Researcher: How does a nanobody grip a helical surface crowded with acidic side chains, where burying a carboxylate without a partner is costly? The target is a DUF3969 family protein from Pseudomonadota.

Target sequence: MTRLNYSISDKQTSKFISLLTLGVLTALDKNLISIDEAEGFVFKPYLAKFLEQIDSDEKLIEIINLGCELEDVECLIPEQLQASIEELIQKTITVISQNEDFDRLIDKEINIVDD

Starting nanobody: QVQLVESGGGLVQAGGSLRLSCAASGFRSFLLHVAWFRRAPGKEREFVAYIYGSGGSTEYTDSVKGRFTISRDHAKNTVSLQMNSLRPEDTAVYYCAKLIGFVTVPYIYWGQGTRVTVSA

Predicted structure:
């Protein structure tokens, strides 16, 4: 089985996850993926817990936690779903644009691992 | 169908303790954002305690700090409020509240409430 590896340091993790989250939210907004896929990828309680353990930005952690609730929004208050996705997009853009201490994501290599 | 059920209320003398519990069904992420509010006779509901996020951050109204502790149990999917050093002014109906939504005012799903009476 072929896998891709991409090594991210603790300090780079916040920026990587922020950019990944923005991409996933944009895909949700455009109906390119479902909430179920977003939960299988980025909106996981484990990821929020990991970000807390590495002392990541509190605003990013809250975005992940709110993303984990999107299924409840869809099921219980579906009229708020589109607005909720748009709000999370804006919050994520704000985190990226205002966080001066995020390390740059340059000179990173994707490694291909065969099993 | 969403349901929140509080338990643990009752009559207690001043200085005593009670532990309230809130169980929920119909939510996939119940424990992420849960609060306790209370309503004293003739007054509006007021915020008491809040637990949120995967790390379980907490906030309390000033009048209960140091006396009340909000906690959650992932195995039982419940949120509790430990109330120590109770005072007559803590007499109220206590409501569990699940907060959902990302707009300026979140949707709040309320339980039926549990009565706490603190006698002098």
């Amino acid at each position: 089985m072929t896998r891709l590896n991409y090594s991210i340091s603790d300090k780079q993790t916040s920026k990587f996850i922020s950019l990944l989250t923005l991409g996933v939210l944009t895909a949700l907004d455009k109906n390119l993926i479902s909430i179920d896929e977003a939960e299988g990828f980025v909106f996981k309680p484990y990821l929020a817990k990991f970000l807390e353990q590495i002392d990541s930005d509190e605003k990013l952690i809250e975005i992940i936690n709110l993303g984990c609730e999107l299924e409840d929004v869809e099921c219980l208050i579906p009229e708020q779903l589109q607005a909720s996705i748009e709000e999370l997009i804006q919050k994520t853009i704000t985190v990226i644009s205002q966080n001066e201490d995020f390390d740059r994501l340059i000179d990173k290599e994707i490694n291909i691992v065969d099993d | 169908q969403v349901q929140l059920v509080e338990s643990g209320g009752g009559l207690v003398q001043a200085g005593g303790s009670l532990r309230l519990s809130c169980a929920a069904s119909g939510f996939r992420s119940f424990l992420l954002h849960v609060a306790w509010f209370r309503r004293a006779p003739g007054k509006e509901r007021e915020f008491v305690a809040y637990i949120y996020g995967s790390g379980g951050s907490t906030e309390y109204t000033d009048s209960v700090k140091g006396r009340f502790t909000i906690s959650r149990d992932h195995a039982k999917n419940t949120v509790s409020l430990q109330m120590n050093s109770l005072r007559p002014e803590d007499t109220a109906v206590y409501y569990c509240a699940k907060l959902i939504g990302f707009v300026t005012v979140p949707y709040i799903y309320w339980g039926q409430g549990t009565r706490v009476t603190v006698s002098a």

Modeller: It has to make up for the water it displaces. All structures and binding effects here are computed predictions, not measurements. Numbering runs sequentially along each chain, without an antibody scheme, and every swap is in the binder.

Researcher: The first trial makes Y107F and I108E in CDR3. Y107 lies against target I77 and Q80 and hydrogen-bonds to E79, while I108 has no lasting contact. What happens to binding?

Modeller: Predicted binding decreases, so the starting design remains the running best. No reliable pose emerges. Losing the hydroxyl or adding an acid near an acidic surface could each be responsible.

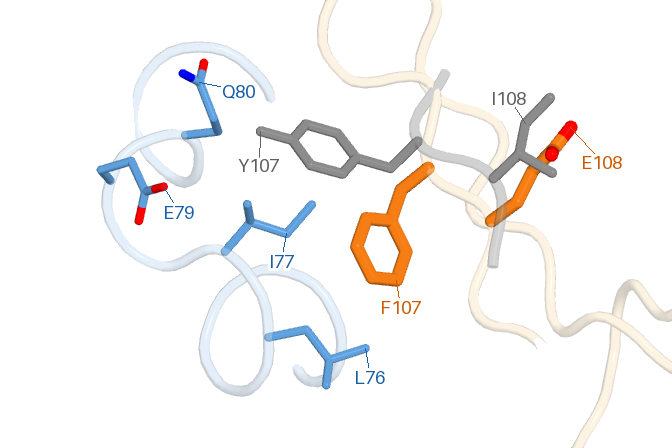
Y107F and I108E near target I77, E79 and Q80, with old side chains gray, new ones orange and target residues blue. Throughout, dashed lines are the polar contacts of just the one model drawn; the text follows the consensus of the predictions, so the two can differ.

Researcher: Binder Y52 grazes target E62, S54 hydrogen-bonds to target E52, and Y107 meets target I77, E79 and Q80. Do Y52L, S54N and Y107W impair binding?

Modeller: Yes, modelled binding is impaired, and the swaps are dropped. The binder cannot be placed with confidence, so contacts offer no explanation.

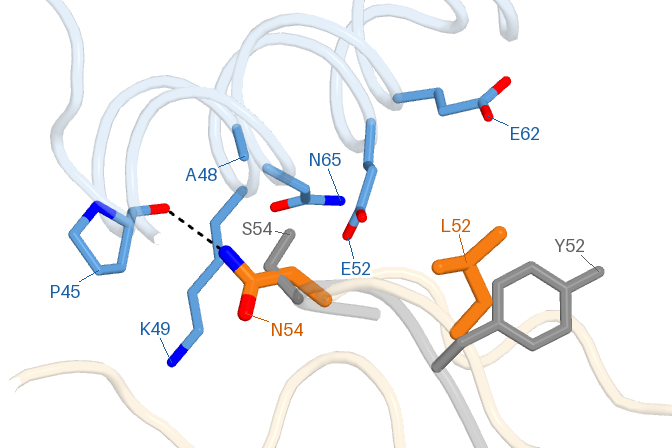
S54N and Y52L near target E52, E62 and N65.

Researcher: In CDR1, R28 forms a salt bridge with target E71, S29 hydrogen-bonds to the target's C68 backbone, and both backbones bond to target D72. Do R28H and S29N make the binder less effective?

Modeller: No, it is predicted to be more effective, and becomes the running best. H28 packs against and hydrogen-bonds to both E71 and D72, while N29 preserves the serine's bonds. Engaging both acids may outweigh the salt bridge, even though binder F102 loses target L70 and V73.

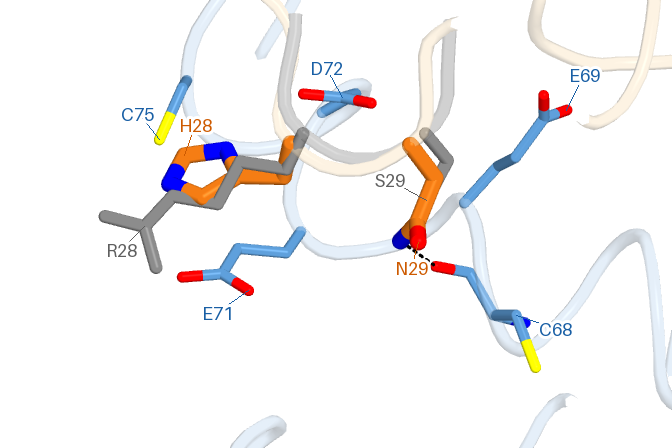
R28H and S29N beside target C68, E71 and D72.

Researcher: In CDR3, G101 brushes target V73, F102 rests on target S84 and E87, and Y109 on target L76. Do G101A, F102Y and Y109I make the association less stable?

Modeller: Yes, it is computed to be less stable, so they are discarded. A101 still only brushes V73, Y102 and I109 hardly reach their partners, and binder I100 loses target I77. Looser packing is the likely cost.

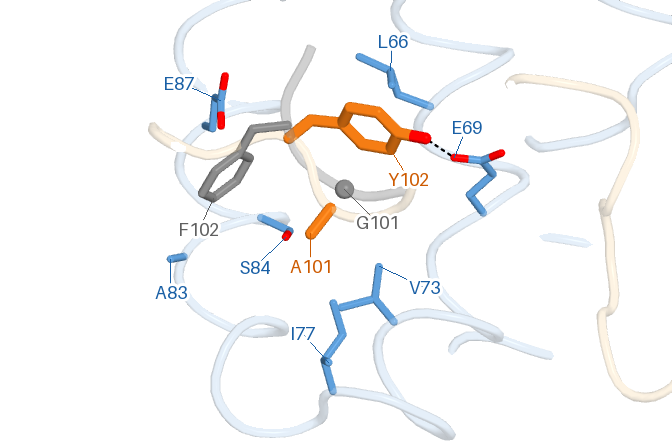
F102Y and G101A near target V73, S84 and E87.

Researcher: Binder H33 touches target N65 and hydrogen-bonds to E69, F102 meets target S84 and E87, and V103 has no steady partner. Is the H33Y, F102L, V103K version better than the running best?

Modeller: No, they are predicted to be on par, and the running best stays. Y33 packs against target L66 and E69, L102 adds target A83, and K103 forms a salt bridge with target E62. These gains may just offset the lost hydrogen bond to E69.

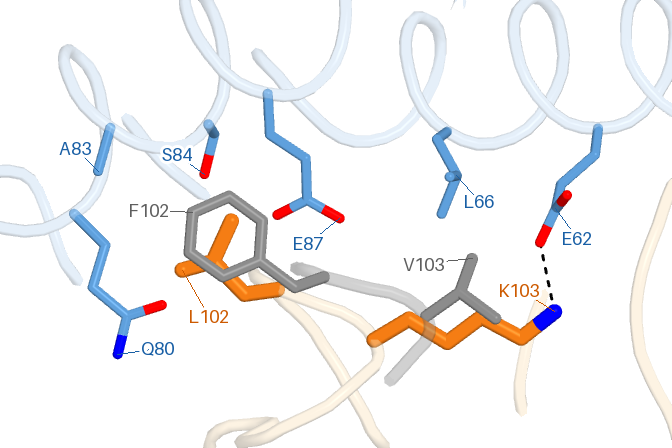
F102L and V103K with target E62, A83, S84 and E87.

Researcher: In CDR2, G53 skims target E52 and N65, S54 contacts target A48, K49 and N65, and the G55 backbone bonds to E52. Which way does binding move with G53I, S54W and G55H?

Modeller: Downward in the prediction, so none is kept. I53 adds nothing, W54 shifts to target E52 and I61, and H55 lies against target E52 and E58. The backbone bonds to N65 and E52 disappear, suggesting that the combined bulk displaces the loop.

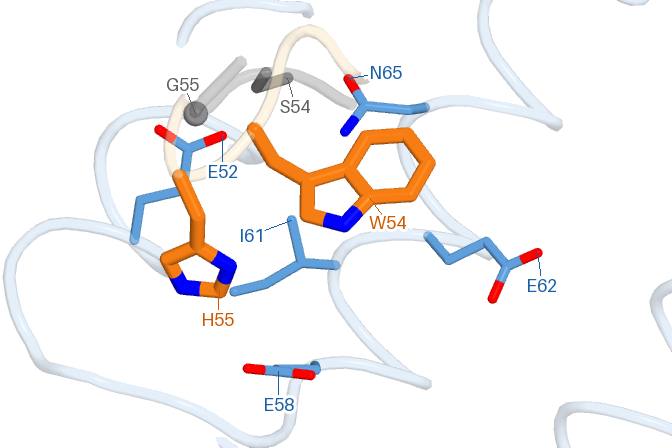
S54W and G55H near target E52, E58 and I61, with the old binder laid onto the new pose.

Researcher: Binder H28 bonds to target E71 and D72, G55 to target E52, and F102 sits on target S84 and E87. What happens with H28N, G55K and F102I?

Modeller: Expected binding decreases, and the running best holds. K55 gains a salt bridge to target E58, and I102 adds target L66, L70 and L88. However, N28 lacks the hydrogen bond to E71, and binder H33 loses its packing against target E69, which may matter more.

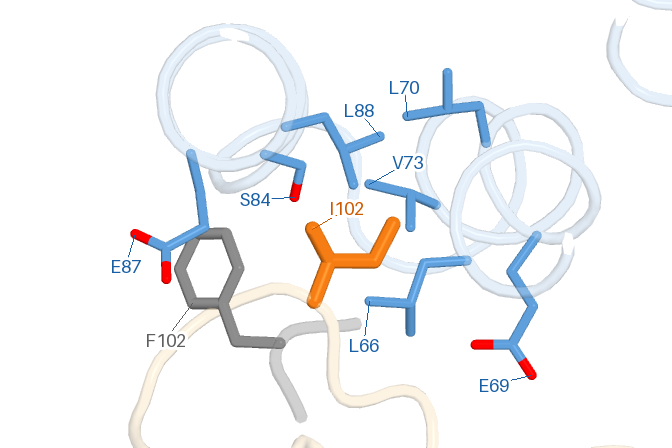
F102I among target L66, L70, S84 and L88.

Researcher: Binder I100 covers target L76 and I77, and F102 contacts target S84 and E87. Do I100G and F102R impair binding?

Modeller: Yes, predicted binding is severely impaired, and both are rejected. There is no dependable pose. Glycine plausibly removes a hydrophobic anchor and loosens the loop, though the arginine could contribute.

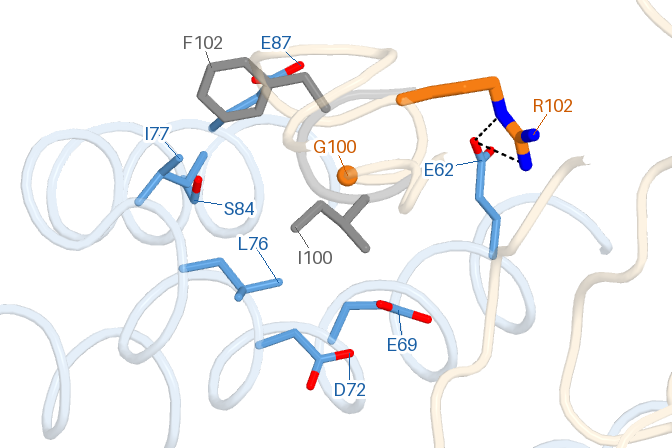
F102R and I100G near target L76, I77, S84 and E87.

Researcher: Binder G26 lightly touches target D72 and L76, and Y109 leans on L76. Do G26Y and Y109H make the binder less effective?

Modeller: Yes, less effective as modelled, so neither stays. Y26 grazes target E71, and H109 retains L76. Despite new packing elsewhere, binder H28 and N29 lose their backbone bonds to D72, which suggests CDR1 is unseated.

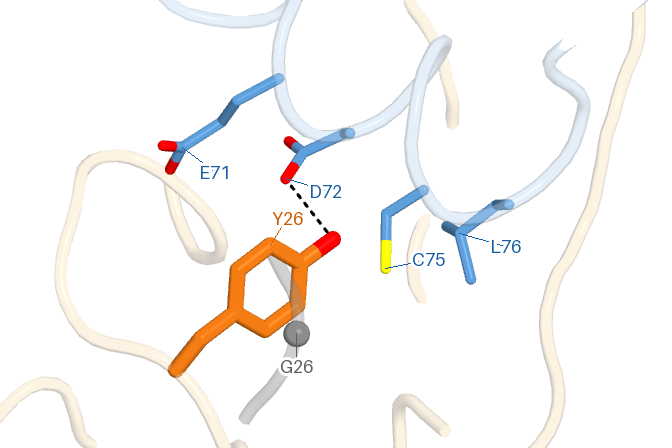
G26Y near target E71, D72 and L76, with the old binder laid onto the new pose.

Researcher: The binder's G55 backbone bonds to target E52, and G101 brushes target V73. Do G55N and G101V destabilize the association?

Modeller: No, predicted stability is about the same, and the running best is unchanged. N55 only skims E52, and V101 skims target L66 and E69. Binder I100 loses target I77, but F102 gains target V73 and Y107 gains target L76, perhaps in compensation.

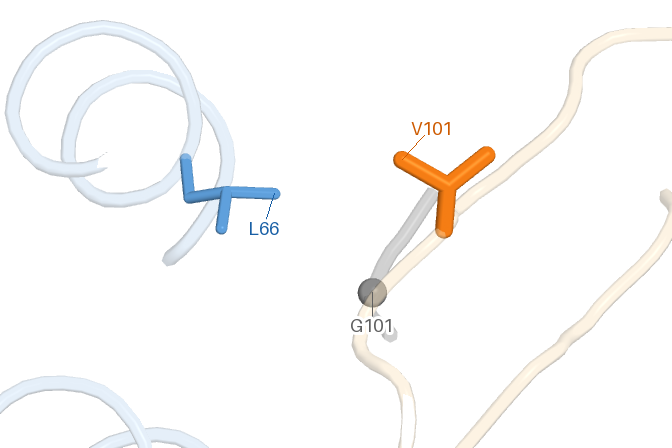
G101V near target L66, with the old binder laid onto the new pose.

Researcher: Binder G53 makes glancing contact with target E52 and N65, as L99 does with target E69, while Y109 rests on target L76. Do G53A, L99N and Y109L give a better binder?

Modeller: No, a far poorer one is predicted, and it is set aside. Without a trustworthy pose the cause is unclear, though these residues might support the shapes of the loops.

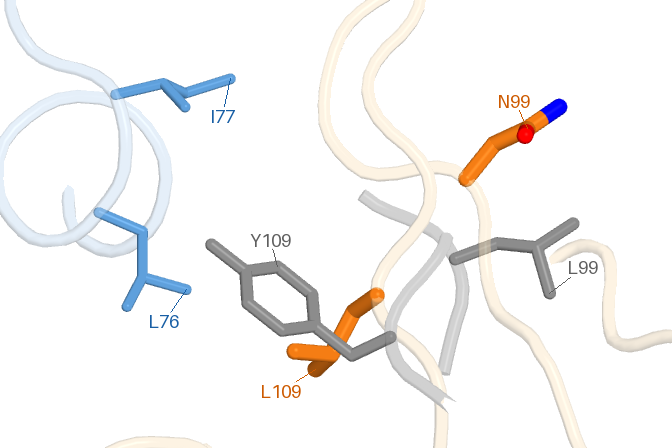
Y109L and L99N with target L76 and I77.

Researcher: Binder S54 touches target A48 and K49, with a backbone bond to N65, while V103 has no persistent contact. Which way does binding move with S54Y and V103T?

Modeller: Upward in the prediction, and both join the running best. Y54 keeps those contacts and extends to target P45 and C68, while the T103 backbone bonds to target E87. Unlike the earlier tryptophan, tyrosine seems to add packing without displacing the loop, although either swap could supply the gain.

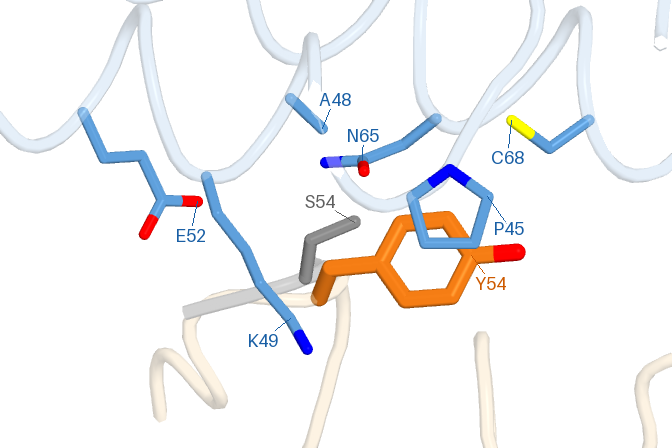
S54Y against target P45, A48, K49 and C68.

Researcher: Binder H33 contacts target N65 and E69, I100 touches target I77, and F102 now lies among target L66, L70, V73, S84 and L88. What happens with H33R, I100L and F102Q?

Modeller: Computed binding increases, and all three are carried forward. R33 packs against target L66 and forms a salt bridge with E69. L100 spreads across target E69, D72, V73, L76 and I77, while Q102 sits on target A83 and E87. The charge pair and the leucine's reach probably outweigh the lost aromatic packing.

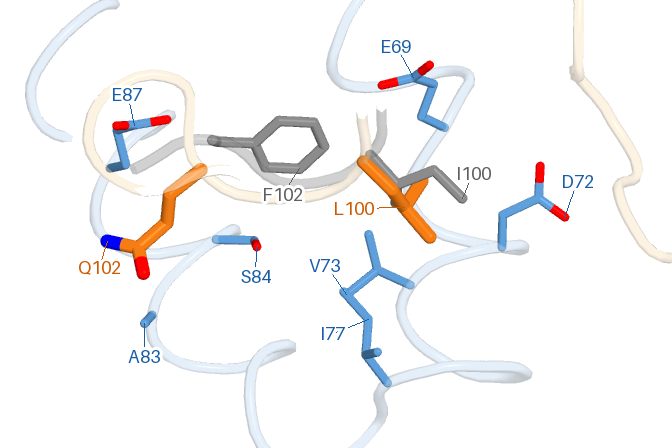
I100L and F102Q with target V73, I77, A83 and E87.

Researcher: Binder H28 hydrogen-bonds to target E71 and D72, and G101 just reaches target V73, I77 and S84. Do H28V and G101L impair binding?

Modeller: Yes, modelled binding is greatly impaired, so both are dropped. V28 keeps the backbone bond to D72, but its side chain cannot hydrogen-bond to either acid. L101 packs against target V73, I77 and Q80, while binder L100 loses target L76. Lost polar bonds and a crowded CDR3 are both plausible causes.

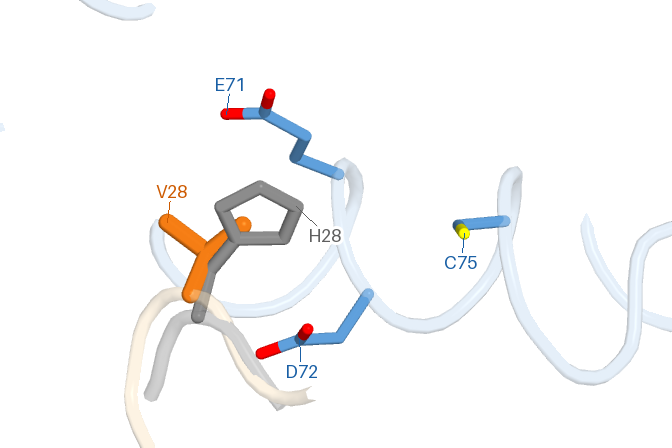
H28V beside target E71, D72 and C75.

Researcher: Binder L32 lies on target C68 and E69, R33 meets target L66 and pairs with E69, and G55 bonds to target E52. Do L32R, R33S and G55L make the binder less effective?

Modeller: Yes, far less effective by prediction, and the running best stands. R32 takes over the salt bridge, but S33 and L55 make no steady contact, and binder Y54 loses target A48, N65 and C68. Pairing with E69 apparently cannot make up for the surrounding losses.

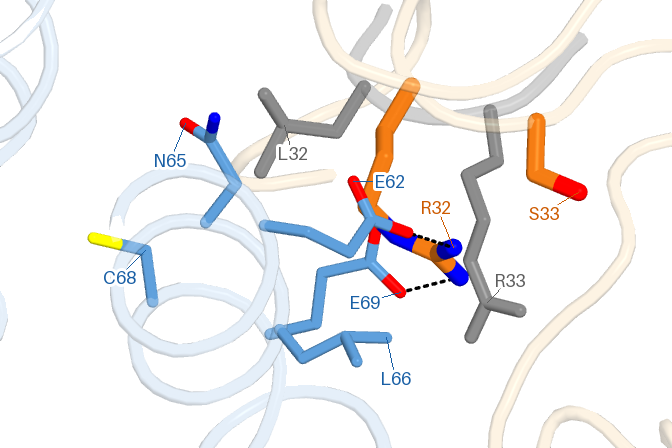
L32R and R33S near target N65, L66 and E69.

Researcher: Binder F27 covers target D72 and L76, Y107 touches target I77, and Y109 grazes L76 and I77. Do F27A, Y107M and Y109I make the association less stable?

Modeller: Yes, predicted stability falls, and they are not kept. M107 retains I77, but A27 and I109 lose contact. Binder H28 and N29 also lose their backbone bonds to D72, and N29 its bond to target C68, so the F27 ring may help position CDR1.

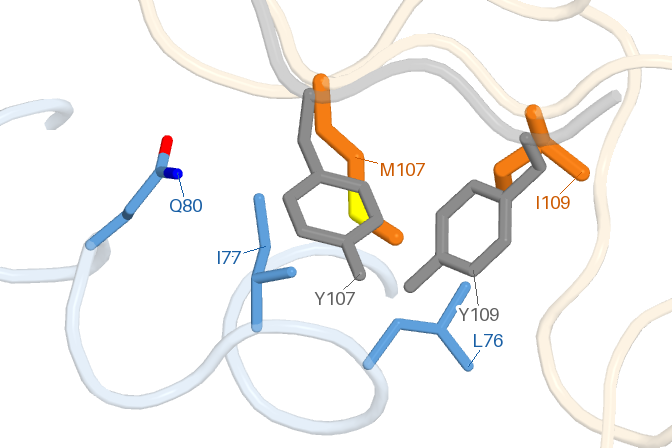
Y107M and Y109I near target L76, I77 and Q80.

Researcher: Which design is best overall?

Modeller: The one carrying R28H, S29N, H33R, S54Y, I100L, F102Q and V103T. It is predicted to bind far better than the start, with a confidently modelled interface.

Final sequence: QVQLVESGGGLVQAGGSLRLSCAASGFHNFLLRVAWFRRAPGKEREFVAYIYGYGGSTEYTDSVKGRFTISRDHAKNTVSLQMNSLRPEDTAVYYCAKLLGQTTVPYIYWGQGTRVTVSA

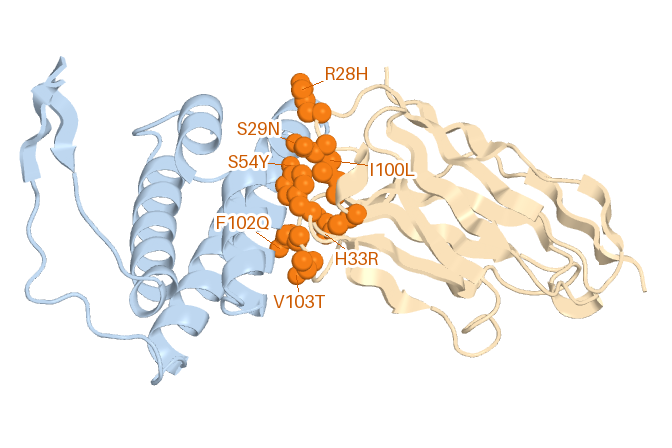
The whole final complex, with the target pale blue, the binder pale orange and side chains that differ from the start as orange spheres.

Researcher: What does this target want from a binder?

Modeller: The predictions favor polar partners for its acids: histidine at binder position 28 for target E71 and D72, R33 and K98 for target E69, and T103 for target E87. Backbone bonds accompany these, from binder H28 and N29 to target D72 and from G55 to target E52. They also favor hydrophobic cover for target V73, L76 and I77, shared among binder V2, F27, L100 and Y107, and a tyrosine at 54 across target P45, A48, K49 and C68. Binder position 102 need not be aromatic.

The swaps come in groups, so individual lessons are inferences. Still, the predictions disfavor a nonpolar residue at binder position 28, cutting back the side chains at 27, 33 or 100, enlarging 53 through 55 together, and replacing the tyrosines at 107 and 109. They favor adding contacts while leaving the CDR1 and CDR2 backbone bonds in place.